Edits to a nanobody designed against a Zn-dependent protease

Target, a Zn-dependent protease (possibly a single domain) from unclassified Spartobacteria: MKFDGDINAPFSHLLRLAEDELLDTLTALPAEICETLRSVPVILEEFPSPEALDDGIADDQLGVFEGGTTADSGIPQPPRIVLWLGNLWDMCEADEAAYREEVRVTLLHEFGHFLGWDEADLFDRGLE

Starting nanobody, numbered sequentially and not by an antibody convention: QVQLVESGGGSVQPGGSLRLSCVVSGYTFNLYRVGWFRQVPGKGLEWVSGINVIYNIIYYADSVKGRFTISQDNAKNTVYLQMNSLKPEDTAMYYCAATKNIILSASTVDYWGKGTQVTVSS

Predicted starting complex, target first:
């Protein structure tokens, strides 16, 4: 098992850094927002699967939000977020601090879609 | 004092589905992660999936991505593993595992369940 059998494998390190950042990011939010966002599963993967590519995800995509938003008035599909950590790492030129920042920005951008935030809201929060 | 009780194992034909449950009881203060490992007889222990139960962050082994879904119901202190499109190679004893560490690996597990058998055969 790559993840379980080799804690020092490159993806295992990216996963540790990303989760540290996700925990820091979520705990820094106002409690009401944090509680709302904790209901959304965040799935951490290295690269888009062949199935995801067949569904239209770009091979260099950083993340995706799928499902209903808080602004939906109908019966929403269950929300979820996927982050592709290998793609995030590749854009950061092996800089761990830049990687953590991109994880933070990408996570909050996808949460913004869940919350129904428009471009001005995302910009005001530094999620561009 | 923490106890993990698995259920939901059984026999199913290839292509079938099973849902495993792991009920967490006892004093669980500061428990970070719950997940699933499996062991095929004659092979080592293999990590399957994990969830950070506080922030709902989810991980899968490559061998199960797209087929298995981990989830939680905090009101019932239960973590689930929905296993779809089962294959004979999924046959194993499945163990629920939990840790107070930020990393869930065989070496960081604080609490193990007793396991539930999953058998996939025609």
């Amino acid at each position: 098992m790559k993840f379980d059998g080799d804690i020092n494998a490159p993806f295992s390190h990216l996963l540790r850094l990303a989760e540290d950042e996700l925990l820091d990011t979520l705990t820094a939010l106002p409690a009401e927002i944090c509680e709302t966002l904790r209901s959304v599963p965040v799935i951490l993967e290295e690269f888009p699967s062949p199935e995801a590519l067949d569904d239209g995800i770009a091979d260099d995509q950083l993340g995706v939000f799928e499902g209903g938003t808080t602004a939906d008035s109908g019966i929403p599909q269950p929300p979820r977020i996927v982050l592709w950590l290998g793609n995030l790492w590749d854009m950061c030129e092996a800089d761990e601090a830049a990687y953590r920042e991109e994880v933070r920005v990408t996570l909050l951008h996808e949460f913004g879609h869940f919350l129904g935030w428009d471009e001005a809201d995302l910009f005001d929060r530094g999620l561009e | 004092q923490v106890q993990l009780v698995e259920s939901g194992g059984g026999s199913v034909q290839p292509g079938g589905s099973l849902r495993l449950s792991c009920v967490v009881s006892g004093y669980t203060f500061n428990l970070y992660r719950v997940g699933w490992f499996r062991q095929v007889p004659g092979k080592g222990l293999e990590w399957v999936s994990g969830i950070n139960v506080i922030y709902n962050i989810i991980y899968y082994a490559d061998s199960v991505k797209g087929r298995f879904t981990i989830s939680q119901d905090n009101a019932k202190n239960t973590v689930y593993l929905q296993m779809n499109s089962l294959k004979p190679e999924d046959t194993a004893m499945y163990y629920c595992a939990a840790t107070k560490n930020i990393i869930l690996s065989a070496s960081t597990v604080d609490y193990w369940g007793k396991g539930t058998q999953v058998t996939v055969s025609s």

All structures and effects were computed, with each outcome taken from a comparison of predicted interfaces and none from measurement.

The first mutant, carrying binder edits Ile54 to Leu, Tyr55 to Lys and Ile103 to Thr, was annotated as strongly affinity-lowering in prediction against the starting design, the initial baseline. It could not be placed reliably. In CDR2, the Ile54 backbone had hydrogen-bonded to target Arg38, and Tyr55 had rested against target Leu23, Leu26, Thr27 and Arg38. Ile103, in CDR3, had contacted target Arg16. Lysine plausibly suited the leucines and arginine poorly, although its effect was not isolated.

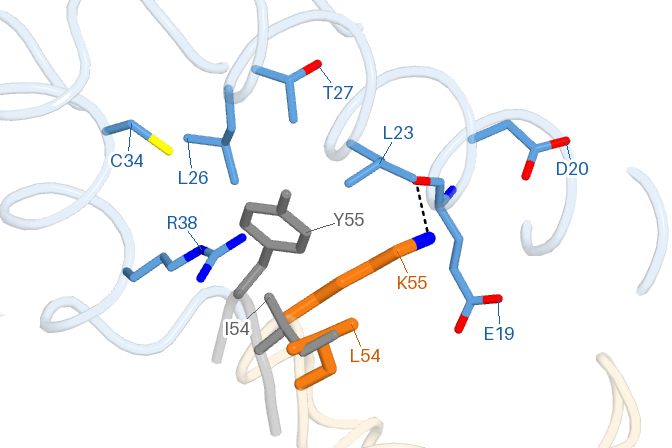
Tyr55 to Lys and Ile54 to Leu near target Leu23, Leu26 and Arg38, with old side chains gray, new ones orange and target residues blue. Dashes in these pictures mark polar contacts in a single prediction; some don't hold up in repeat predictions, and the text doesn't count them.

For Tyr55 to Asn, Ile57 to Ala and Ile103 to Leu, the prediction was much weaker binding, with no dependable placement. Binder Ile57, in CDR2, had lain against target Leu22 and Leu44. Shortening it while replacing the ring at 55 probably left two hydrophobic patches poorly covered.

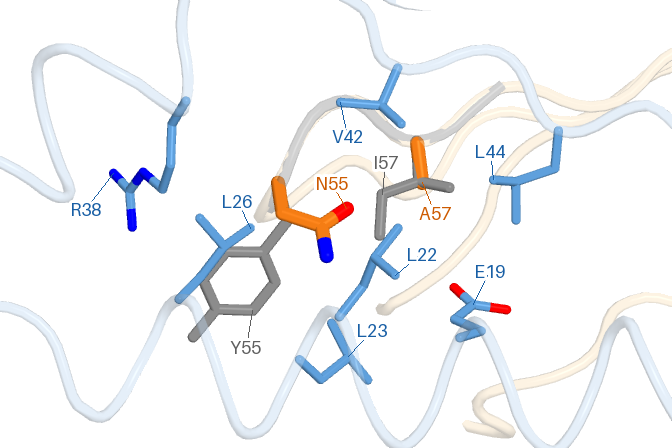
Tyr55 to Asn and Ile57 to Ala, overlaid on the baseline pose near target Leu22, Leu23, Leu26 and Leu44.

Ile54 to Leu, Ile57 to Val and Ile58 to Ala probably left the binder holding far less tightly, and its modelled position was uncertain. Binder Ile58 had formed backbone hydrogen bonds with target Val42 and Leu44, as paired strands do, while its side chain met target Pro41 and Ile43. Alanine retains the backbone groups but offers less hydrophobic surface and favors strands less, which may have contributed.

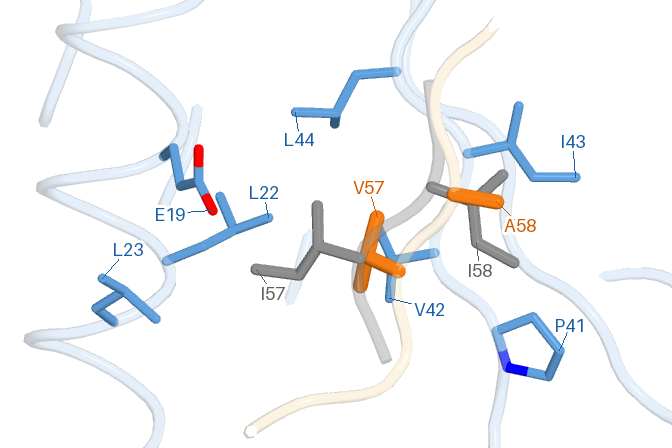
Ile58 to Ala and Ile57 to Val, overlaid on the baseline pose near target Leu22 and Pro41 through Leu44.

The mutant with Ile54 to Leu, Tyr55 to Asn and Ile57 to Ala was classed as sharply reducing predicted affinity. It too lacked a reliable placement. Its edits at 55 and 57 matched the second mutant's, suggesting that the shared loss of bulk against the target's leucines mattered more than the accompanying edit.

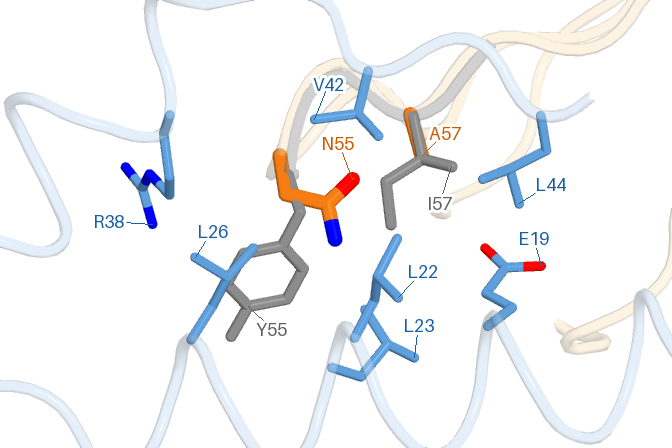
Tyr55 to Asn and Ile57 to Ala, overlaid on the baseline pose beside target Leu22, Leu23, Arg38 and Leu44.

With Arg33 to Ser, Ile54 to Leu and Asn56 to Tyr, the computed result was weaker binding. Binder position 33, in CDR1, lost its salt bridge with target Glu19, while Leu54 kept the backbone bond to target Arg38. Tyr56 retained the backbone pairing with target Val42 and lay against target Ser39 and Pro41, but lacked the asparagine's hydrogen bond to the target Arg38 backbone. Elsewhere, binder Ile102 gained contact with target Glu19, and binder Tyr60 left target Ile43. The lost polar bonds may have outweighed the gains.

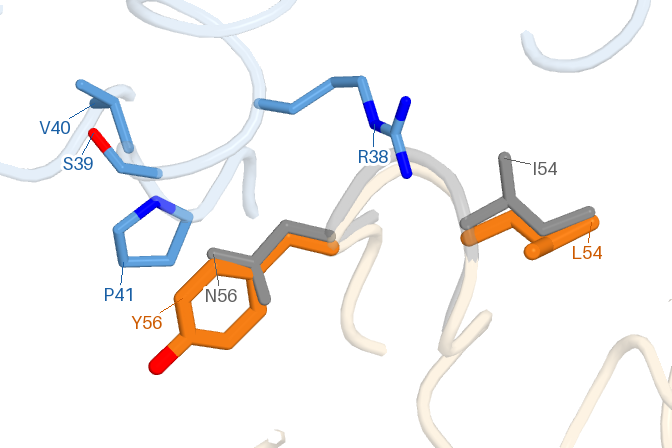
Asn56 to Tyr and Ile54 to Leu beside target Arg38, Ser39, Val40 and Pro41.

Arg33 to Gln, Asn52 to Thr and Ile58 to Thr were expected to loosen binding greatly, and no trustworthy arrangement emerged. Binder Arg33 and Asn52 (CDR2) had both bonded to target Glu19. The mutant altered both partners and also put a polar hydroxyl at 58, which had faced target Pro41 and Ile43, so the cause could not be singled out.

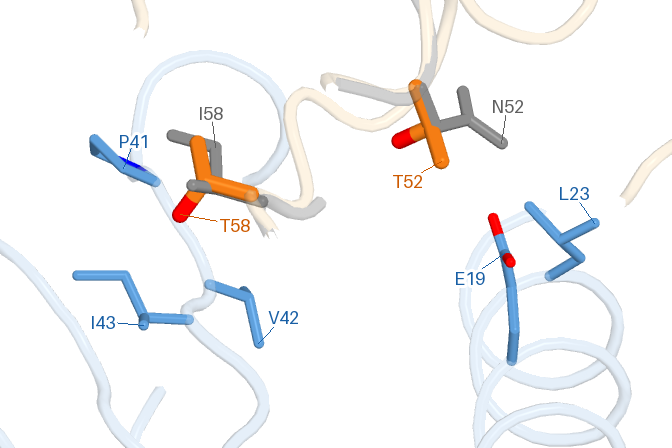
Ile58 to Thr and Asn52 to Thr, overlaid on the baseline pose near target Glu19, Pro41 and Ile43.

The combination of Asn52 to Asp, Asn56 to Glu and Ile102 to Asp was annotated as strongly lowering modelled affinity. Its position was unresolved. Two binder amides that could donate hydrogen bonds, to target Glu19 and the target Arg38 backbone, became carboxylates that normally cannot. Binder Ile102 had only grazed target Glu19 and Asp20, where further negative charge may also have been unfavorable.

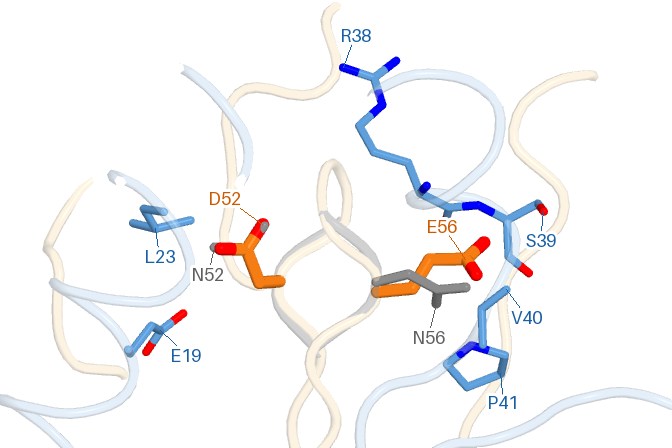
Asn56 to Glu and Asn52 to Asp, overlaid on the baseline pose near target Glu19, Arg38 and Pro41.

For Arg33 to Trp, Ile54 to Leu and Ile58 to Ala, the model indicated much poorer binding and gave no settled placement. Tryptophan could not reproduce the salt bridge with target Glu19. The edits at 54 and 58 repeated those of the third mutant, again raising the possibility that target Pro41 and Ile43 needed more cover than alanine provides.

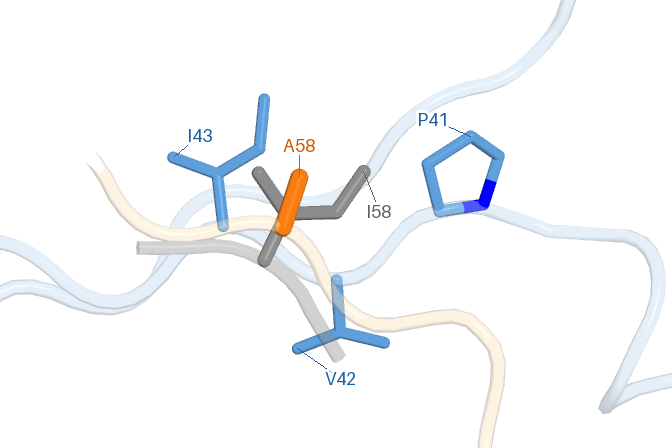
Ile58 to Ala, overlaid on the baseline pose beside target Pro41, Val42 and Ile43.

Ile58 to Tyr, Tyr59 to Asp and Ala106 to His probably left binding far weaker, with the modelled complex ill defined. Binder Tyr59 had contacted target Leu15, Glu19 and Leu44 and hydrogen-bonded to that glutamate, so aspartate exchanged a ring for a potentially repulsive charge. Tyrosine at 58 may have been too bulky for the paired strands. Binder Ala106, in CDR3, had merely brushed target Asp4.

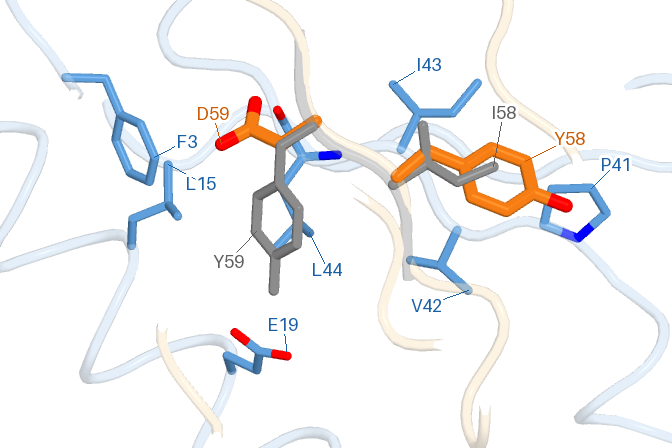
Ile58 to Tyr and Tyr59 to Asp, overlaid on the baseline pose near target Leu15, Glu19, Ile43 and Leu44.

The mutant bearing Asn52 to Arg, Ile58 to Gly and Ile103 to Glu was classed as severely affinity-lowering in prediction. Although the new charges nominally complemented target Glu19 and Arg16, no credible placement resulted. Glycine at 58 removed the side chain facing target Ile43 and may have made the pairing strand too flexible.

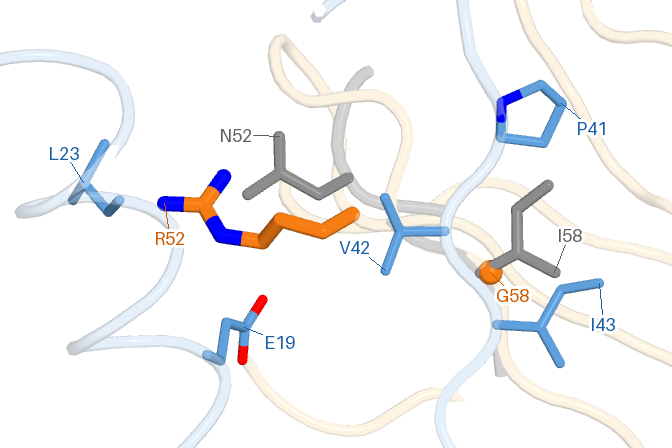
Ile58 to Gly and Asn52 to Arg near target Glu19, Pro41, Val42 and Ile43.

With Arg33 to Glu, Ser105 to Glu and Ala106 to Leu, the prediction was tighter binding, and this mutant became the baseline. In CDR3, Glu105 formed a salt bridge with target Arg16 where serine had made no steady contact, and Leu106 gained a backbone hydrogen bond to target Asp6. Binder framework residue Trp47 gained a backbone bond with target Gly5 and contact with target Ile7. Binder Ile57 reached target Glu19, while binder Tyr55 lost target Thr27. The gains apparently outweighed the like charges of binder Glu33 near target Glu19 and binder Glu105 near target Asp6. The original salt bridge at 33 was thus dispensable here, though no edit could be credited individually.

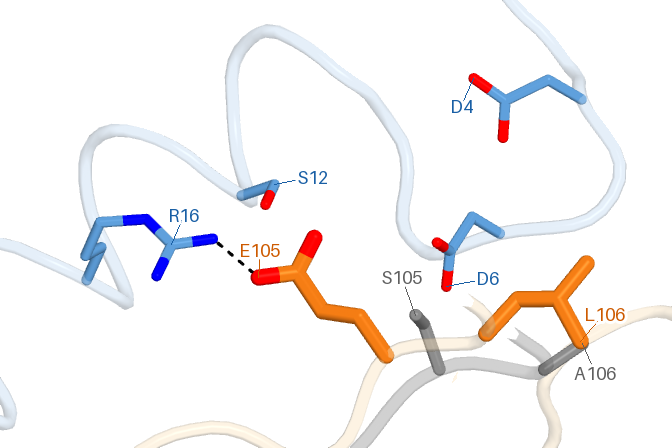
Ser105 to Glu and Ala106 to Leu near target Asp4, Asp6, Ser12 and Arg16.

Ile54 to Leu, Tyr55 to Val and Ile57 to Leu were expected to leave binding far looser than in the new baseline, and the mutant could not be positioned with confidence. Binder Ile54 had only skimmed target Arg38. All three replacements were hydrophobic, which suggested that shape mattered too. Valine may have been too short to span target Leu23, Leu26 and Arg38, and leucine may have fitted differently against target Glu19, Leu22 and Leu44.

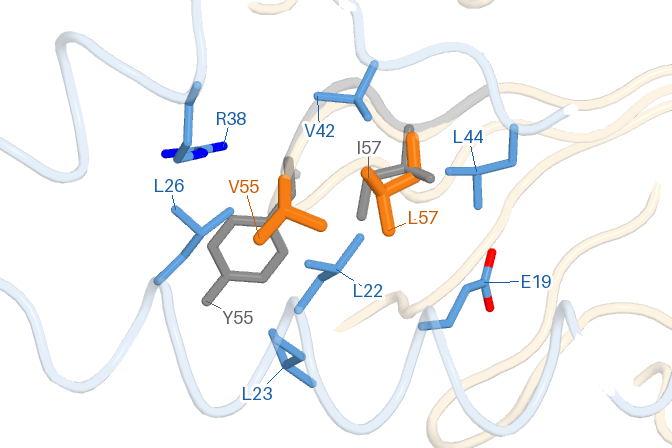
Ile57 to Leu and Tyr55 to Val near target Leu22, Leu23, Leu26, Arg38 and Leu44.

The set Tyr59 to Glu, Ile102 to Leu and Leu104 to Met was annotated as greatly reducing computed affinity. Binder Glu59 still touched target Leu15 but brought negative charge close to target Glu19. Binder Leu102 kept target Leu23 but lost Glu19, and Met104 gave up a marginal contact with target Ile7. Binder Trp47 also lost target Gly5 and Ile7. With binder Glu33 already nearby, another acid beside target Glu19 was a plausible liability.

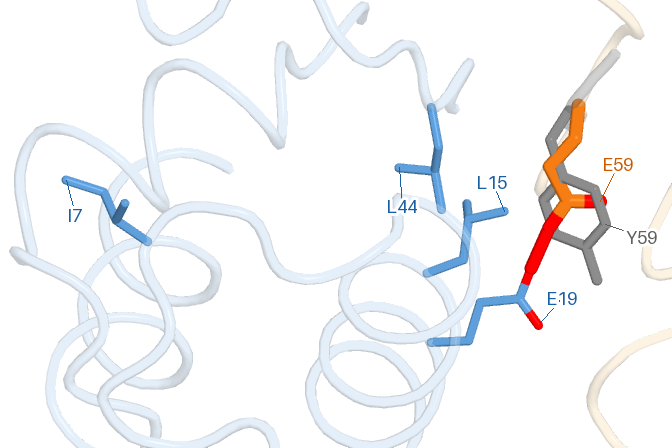
Tyr59 to Glu near target Ile7, Leu15, Glu19 and Leu44.

For Tyr55 to Phe, Asn101 to Asp and Ile103 to Pro, the modelled result was stronger binding, and all three edits were carried into the baseline. Binder Phe55 kept the ring against target Leu23, Leu26 and Arg38 and regained Thr27, so the hydroxyl appeared unnecessary. In CDR3, Asp101 formed a salt bridge with target Arg16 where asparagine had made no lasting contact. Pro103 kept target Leu15 and Arg16 and exchanged Glu19 for Ile7. Binder Ile102 gained a backbone bond to target Arg16, while binder Trp47 lost its bond with target Gly5. Proline may have steadied the loop around the arginine, but the contributions were not separated.

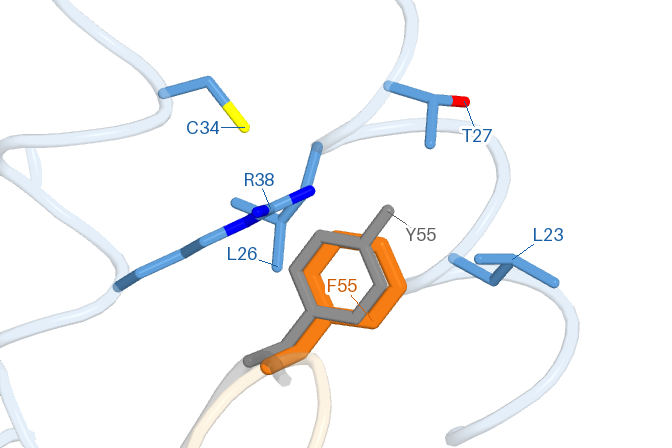
Tyr55 to Phe beside target Leu23, Leu26, Thr27, Cys34 and Arg38.

Tyr32 to Asn, Tyr59 to Arg and Leu104 to Met probably left the binder attached less tightly than the updated baseline. Binder Tyr59 had contacted target Ile7, Leu15 and Leu44, whereas arginine kept only Leu15. Binder positions 32 (CDR1) and 104 lost faint contacts with target Leu23 and Ile7, respectively. Hydrogen bonds from binder Asn52 to target Glu19 and binder Glu105 to target Ser12 disappeared, although binder Ile54 regained its bond to target Arg38. Since neither charge at 59 had accompanied a gain, the ring's hydrophobic coverage seemed important.

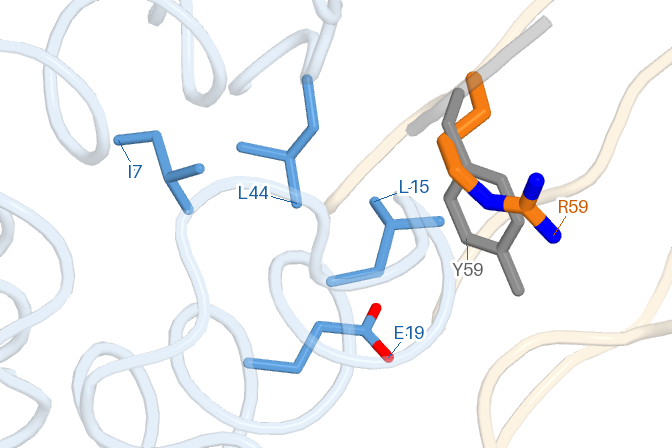
Tyr59 to Arg near target Ile7, Leu15, Glu19 and Leu44.

The mutant with Phe55 to His, Tyr59 to Ser and Asp101 to Tyr was classed as strongly diminishing predicted affinity, and its placement was unreliable. It put a smaller, more polar ring at the position facing target Leu23 and Leu26, removed the ring covering target Ile7, Leu15 and Leu44, and eliminated the charge paired with target Arg16. Any of these could have contributed.

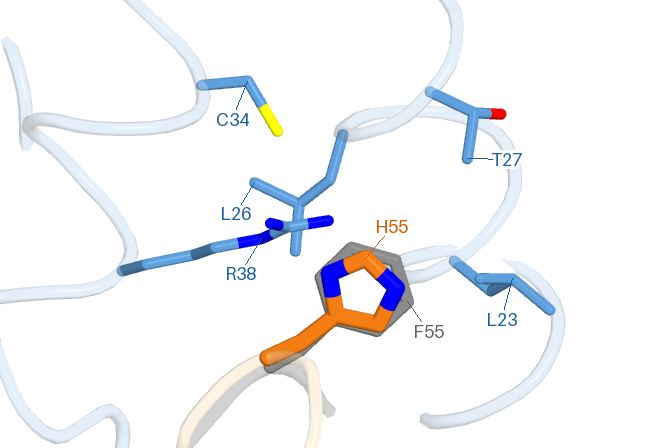
Phe55 to His near target Leu23, Leu26, Thr27 and Arg38.

With Ile58 to Ala, Asp101 to Arg and Pro103 to Ile, the prediction was far weaker binding, without a dependable arrangement. Alanine again shortened the side chain facing target Ile43, and arginine replaced a salt bridge to target Arg16 with likely repulsion. Isoleucine at 103 had been accommodated in earlier baselines, making it the less likely cause.

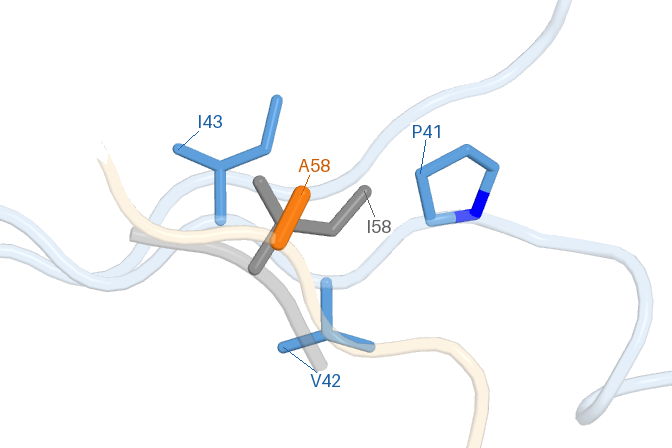
Ile58 to Ala, overlaid on the baseline pose near target Pro41, Val42 and Ile43.

The best design overall combined Arg33 to Glu, Tyr55 to Phe, Asn101 to Asp, Ile103 to Pro, Ser105 to Glu and Ala106 to Leu. It had a confidently modelled interface and was predicted to bind far better than the start.

Final sequence: QVQLVESGGGSVQPGGSLRLSCVVSGYTFNLYEVGWFRQVPGKGLEWVSGINVIFNIIYYADSVKGRFTISQDNAKNTVYLQMNSLKPEDTAMYYCAATKDIPLELSTVDYWGKGTQVTVSS

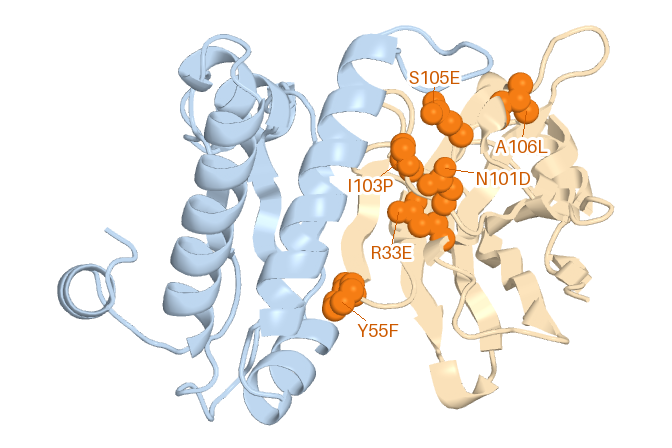
The whole final complex, with the target pale blue, the binder pale orange and side chains differing from the start as orange spheres.

The predictions favored a binder whose CDR2 paired with the target strand at Val42 and Leu44, with Asn56 also bonding to the target Arg38 backbone and Asn52 to target Glu19. They favored Phe or Tyr at binder position 55 over target Leu23 and Leu26, isoleucines at 57 and 58 against target Leu22, Leu44 and Ile43, and Tyr59 across target Ile7, Leu15 and Leu44. In CDR3, the favored arrangement surrounded target Arg16 with acidic Asp101, the Ile102 backbone and compact Pro103, while Glu105 bonded to target Ser12 and the Leu106 backbone to target Asp6. Position 33 did not need a positive charge. Smaller, more polar or charged replacements at binder positions 55 and 57 through 59, loss of the amides at 52 and 56, and positive charge facing target Arg16 appeared best avoided, with the caution that every edit was assessed alongside others.